The target was a PilZ domain-containing protein from Polyangiaceae: MSEKRRHPRRVVRLAVAFQVGDGPRIDAFSRDLSIGGMFIVTDKPAPFNATVNLYMQLPGVKHEVTVKATVRWMEPDGMGVQFGLMGARETHALTQLLTGAPLSIR

The starting binder was a 117-residue nanobody (VHH): QLQLVESGGGLVQAGGSLRLSCTASGSVYQSGWFRQGPGKEREFVAYINIAVDYRYYADSVKGRFTISRDNAKNTLYLQMNSLKSEDTAVYYCAAPSGPYSPHDEVWGKGTRVTVSS

A model of the two together, with the target as the first chain:
Amino acid sequence: MSEKRRHPRRVVRLAVAFQVGDGPRIDAFSRDLSIGGMFIVTDKPAPFNATVNLYMQLPGVKHEVTVKATVRWMEPDGMGVQFGLMGARETHALTQLLTGAPLSIR
Amino acid sequence: QLQLVESGGGLVQAGGSLRLSCTASGSVYQSGWFRQGPGKEREFVAYINIAVDYRYYADSVKGRFTISRDNAKNTLYLQMNSLKSEDTAVYYCAAPSGPYSPHDEVWGKGTRVTVSS
């Protein structure tokens, strides 16, 4: 069953890390993502409605990008997060990353 | 507007059991339970996603609590067994309101659980 989304998801395997509060940084990969969020493949998810710090390397951005995100969806293989506020540079870099990636049917 | 109403709270002795209910005014595919004990911050308890048949529990309740859902009744349940005094709290259910809101969840008013020794 498809869910209503503001932004279509694209299949992109991006290396990321996430952190709950002062806990450990956990390395993971995205399954898919959009300008508004991503699904993170992990066996160590944060719980529903938790806020995480999400770390990623985006094209055209020299330093690791940090974005706050909230867990909105959980599956056996990981969690879906909604991005908080991002700057114009980060938004542009994410758009470039999504260009040409196949649409996610998931 | 989605509305959630919890029920089933009460006084129970340690070691006992209690089942909480959360009835939704509309269809909900994923939802969770949270709790707030006296003088404490609200904490996650359990989550269910019926679209993918997935359940997830806080470590403090694993093996003792079971989340389930009756889709015909739009009702979420929390079966609480082997209750401890530390489980004393107001229990809240929450569900996403939709993908477009900056505040993407709806909360019930809560139901009080008191575990006595």

The site centred on the target's strand residues R72, W73, M74 and E75, together with P76. It also took in a largely hydrophobic patch of P45, P47, F48 and N49, and part of the basic N-terminal loop. Numbering is sequential along each chain and follows no antibody scheme; both chains have an N49. All structures and binding outcomes were computed, and none was measured.

## Variant 1: E105I

The binder change E105I tightened the predicted hold on the target. Glutamate had formed a salt bridge with target R72, whereas isoleucine packed against both R72 and F48. Covering the aromatic ring with a hydrophobic side chain was probably worth more than the charge pair. This variant became the baseline.

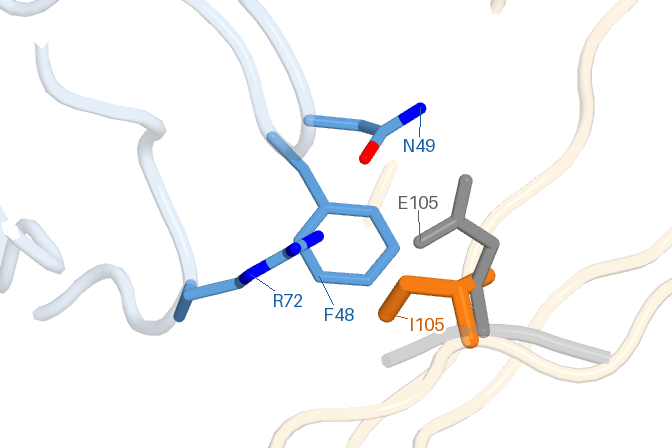
E105I beside target F48, N49 and R72, with the old side chain gray, the new one orange and target residues blue. Dashes in these pictures mark polar contacts in a single prediction; the text counts only contacts that most of the models share.

## Variant 2: N49F

With binder N49F, predicted affinity went sharply down. Asparagine had rested against target W73 and hydrogen-bonded to the backbone of M74. Phenylalanine is bulkier and its side chain cannot make that bond, which may explain why the binder could no longer be placed reliably. The change was dropped.

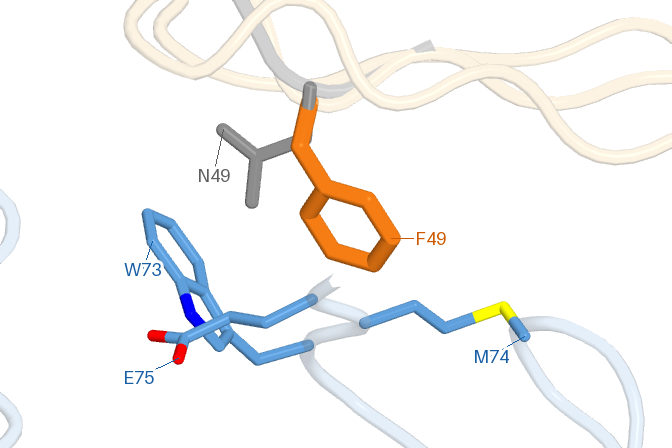
N49F laid onto the earlier design's pose, near target W73, M74 and E75.

## Variant 3: Y47A

Y47A greatly weakened predicted binding and was discarded. Tyrosine had done two jobs, packing against target F48 and M74 and hydrogen-bonding to the M74 backbone. Alanine's methyl group presumably replaced neither, and no dependable model of the complex emerged.

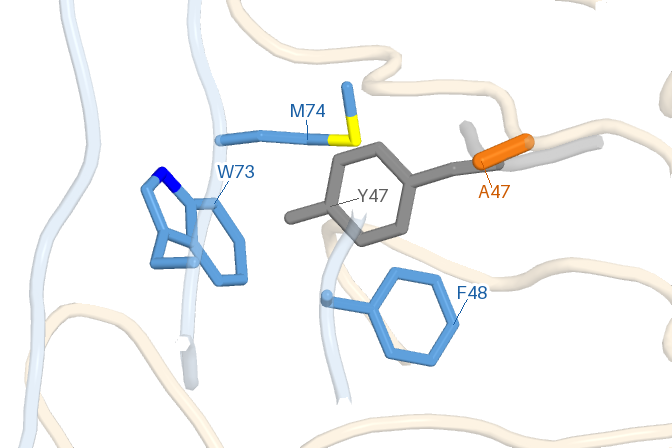
Y47A beside target F48, W73 and M74.

## Variant 4: Y100D

Once Y100D was in the sequence, computed affinity was higher. Tyrosine had lain against target R6 in the starting design but had no consistent partner in the baseline. Aspartate only grazed R6, so the gain may have come from general attraction to the basic loop. The change joined E105I in the baseline.

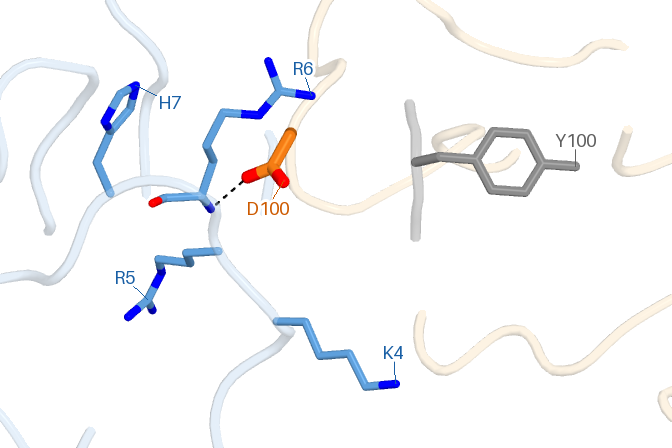
Y100D near target K4, R5, R6 and H7, with the old binder laid onto the new pose.

## Variant 5: I105Y

I105Y made the modelled hold much looser. In the baseline, isoleucine now only brushed target F48, N49 and R72. Tyrosine packed against these residues and hydrogen-bonded to the V71 backbone, while binder F44 gained contact with target F48. These added contacts did not explain the loss. Isoleucine stayed.

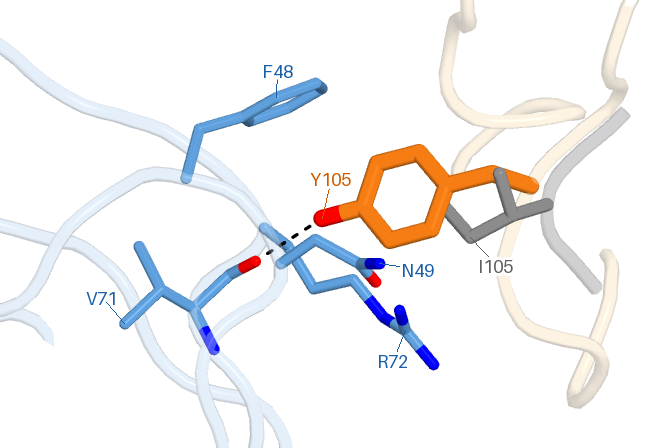
I105Y beside target F48, N49, V71 and R72.

## Variant 6: G32L

Predicted affinity fell steeply with G32L. Glycine had scarcely reached target F48. Leucine packed against it, but binder F34 lost its contacts with target F48 and N49. The added bulk apparently displaced a useful neighbour, and glycine was retained.

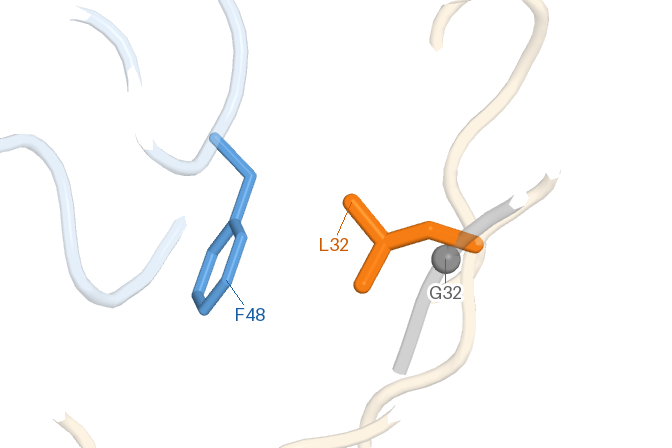
G32L beside target F48.

## Variant 7: Q30N

Q30N strengthened predicted binding. Asparagine, one methylene shorter, kept glutamine's packing against target W73 but gave up its hydrogen bond to the R72 backbone. Elsewhere, binder F44 gained contact with target F48. The shorter amide may have let the surfaces settle together better, although the same F44 contact had appeared with the unfavorable I105Y. The baseline now carried Q30N, Y100D and E105I.

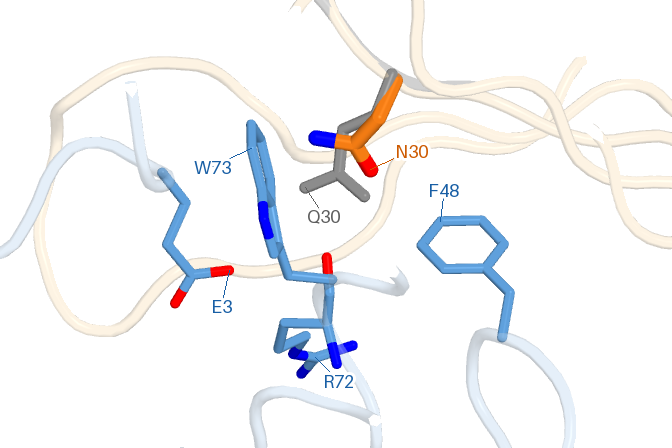
Q30N near target E3, F48, R72 and W73.

## Variant 8: P102Q

With P102Q in place, expected affinity was about the same. Proline had made only glancing contact with target Q82. Glutamine hydrogen-bonded to the backbones of target R6 and H7 and packed against H7, while binder P99 and S101 gained contacts with target E3 and R72, respectively. The cost of ordering a more flexible loop may have offset these additions. The change was not kept.

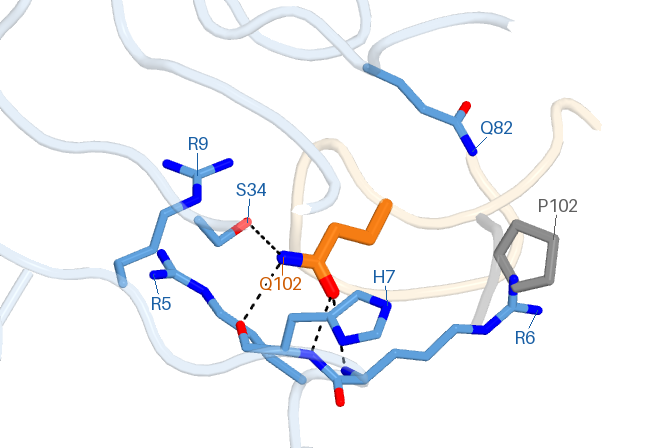
P102Q near target R6, H7 and Q82, with the old binder laid onto the new pose.

## Variant 9: G32L

G32L, repeated on the baseline containing N30, again loosened the predicted hold greatly. Glycine had still been just touching target F48, but this time leucine left the binder without a reliable placement. The result reinforced the inference that there was little room here, and G32 remained.

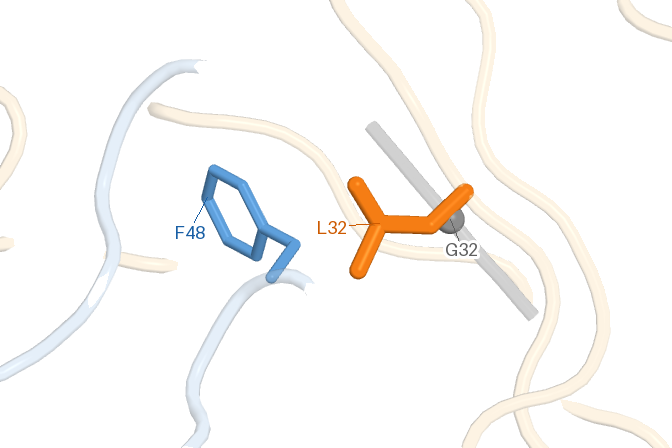
The G32L change with target F48.

## Variant 10: N49Y

Binder N49Y sent computed affinity far down and was rejected. Asparagine had packed against target W73 and bonded to the M74 backbone, whereas tyrosine gave no convincing complex. Its hydroxyl can form hydrogen bonds, but probably lay too far out to stand in for the short amide.

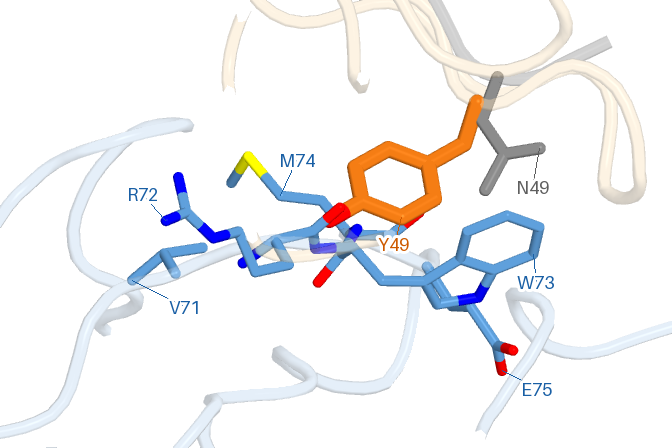
N49Y laid onto the earlier design's pose, along target V71 to E75.

## Variant 11: S101A

S101A left predicted binding essentially unchanged. Serine had no persistent target contact, and alanine only skimmed target R6, suggesting that the hydroxyl contributed little. The baseline kept serine.

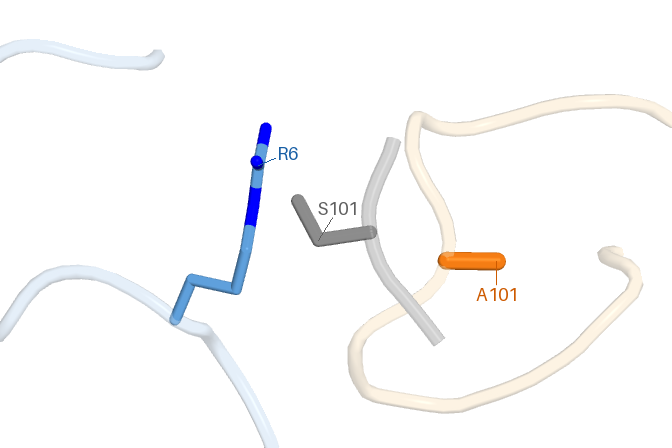
S101A beside target R6.

## Variant 12: Y54K

Once Y54K was introduced, predicted affinity was far lower. Tyrosine had lain across target M74, E75 and P76. Lysine could in principle pair with E75, yet the binder's position became uncertain. A flexible, charged chain seemed a poor substitute for a broad ring, and Y54 stayed.

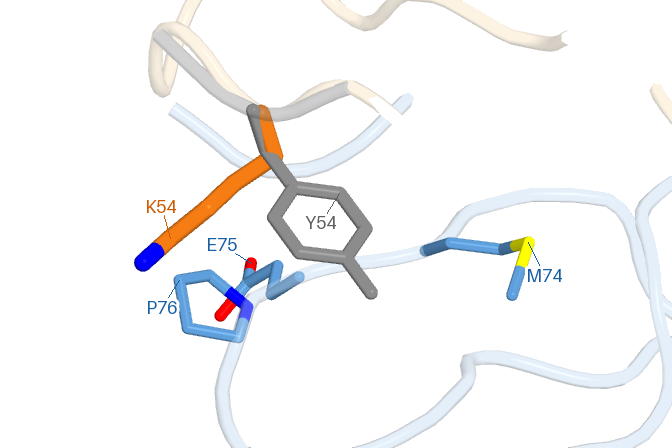
Y54K laid onto the earlier design's pose, near target M74, E75 and P76.

## Variant 13: N49M

Binder N49M left the modelled hold much looser, with no well-defined docking, and was set aside. Methionine is more flexible than the aromatic replacements, but it too lacks the amide that had bonded to the target M74 backbone beside W73. Ring bulk alone therefore seemed unlikely to explain this position's sensitivity.

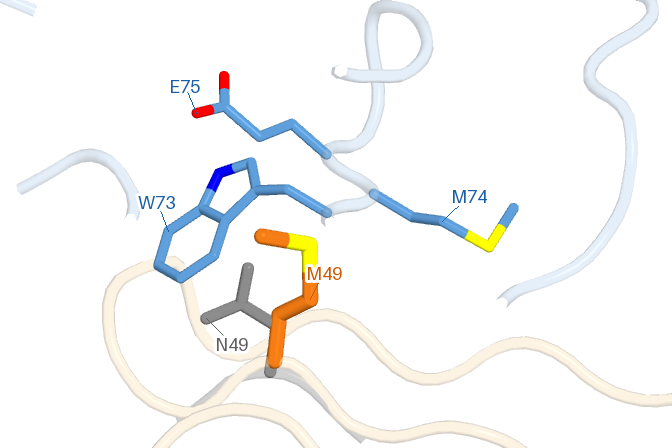
N49M laid onto the earlier design's pose, near target W73, M74 and E75.

## Variant 14: N49W

Predicted affinity dropped heavily with binder N49W. Asparagine's fit against target W73 and M74 gave way to an uncertain complex. Tryptophan has a hydrogen-bond donor, but its large ring system probably could not reproduce that compact geometry. The baseline was unaltered.

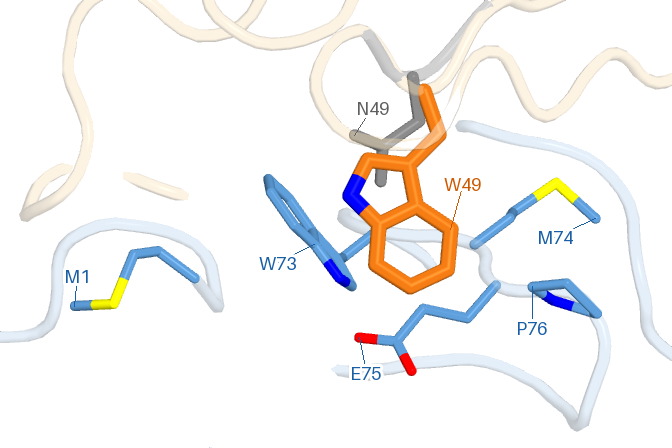
N49W laid onto the earlier design's pose, near target M1 and W73 to P76.

## Variant 15: Y47G

Y47G severely weakened computed binding and was not adopted. Glycine removed the ring that had packed against target F48 and M74, along with the hydroxyl available to the M74 backbone. As with alanine, no trustworthy arrangement was found. Neither variant separated the value of the ring from that of the hydrogen bond.

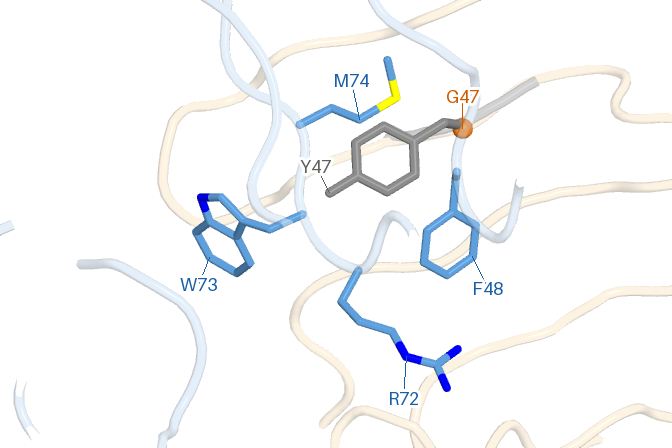
Y47G laid onto the earlier design's pose, near target F48, R72, W73 and M74.

## Variant 16: N30L

With N30L in the sequence, expected affinity was lower. Asparagine had packed against target W73, whereas leucine found no stable partner. Binder S31 gained contact with target F48, and the backbone of binder P102 bonded to target R72, but these apparently did not compensate. A short polar group seemed to fit better, and N30 was kept.

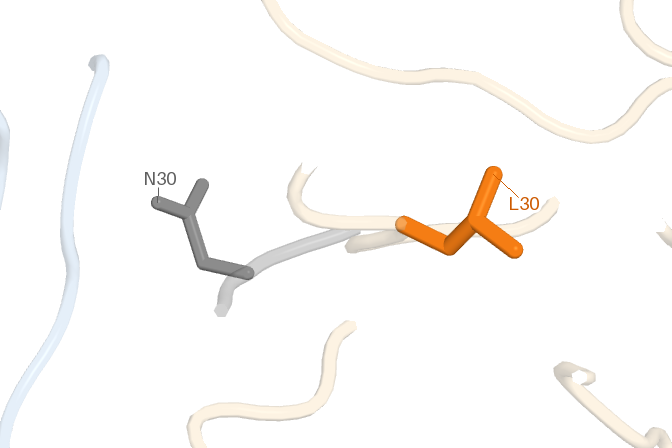
N30L with the old binder laid onto the new pose and no target residue close enough to draw.

## What the predictions favored

The best design combined Q30N, Y100D and E105I. It had a confidently modelled interface and was predicted to bind far better than the starting nanobody.

Its sequence was: QLQLVESGGGLVQAGGSLRLSCTASGSVYNSGWFRQGPGKEREFVAYINIAVDYRYYADSVKGRFTISRDNAKNTLYLQMNSLKSEDTAVYYCAAPSGPDSPHDIVWGKGTRVTVSS

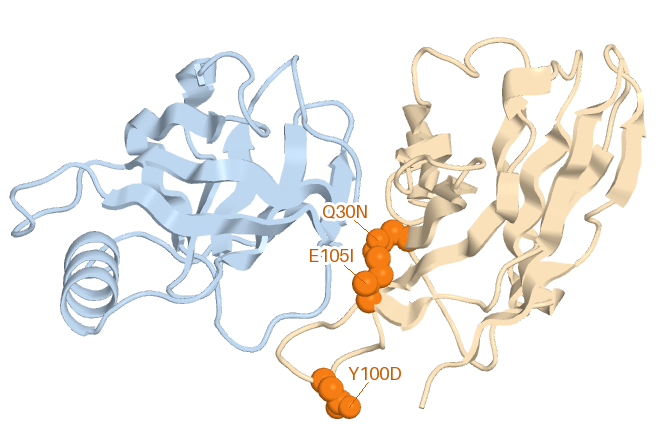
The final complex, with the target pale blue, the binder pale orange and the changed side chains N30, D100 and I105 as orange spheres.

The predictions favored a binder that engaged the backbone of target M74 and covered the hydrophobic surface around it. Binder Y47 and N49 supplied those hydrogen bonds, with a large hydroxyl-bearing ring preferred at 47 and a compact amide at 49. Binder Y54 provided an aromatic face for target M74, E75 and P76. Binder F34, F44, Y56 and P96 covered the patch around target P47 and F48, while binder H103 bonded to target K4 and R72, although these positions were never varied.

Around that core, the models preferred a short amide at binder position 30, glycine at 32, a moderately sized hydrophobic side chain at 105 and an acidic one at 100, near the basic loop. The changes tried at 101 and 102 made little difference. The predictions argued against truncating binder Y47, enlarging its N49 or G32, or placing lysine at 54, leucine at 30 or tyrosine at 105, even where a change brought new contacts.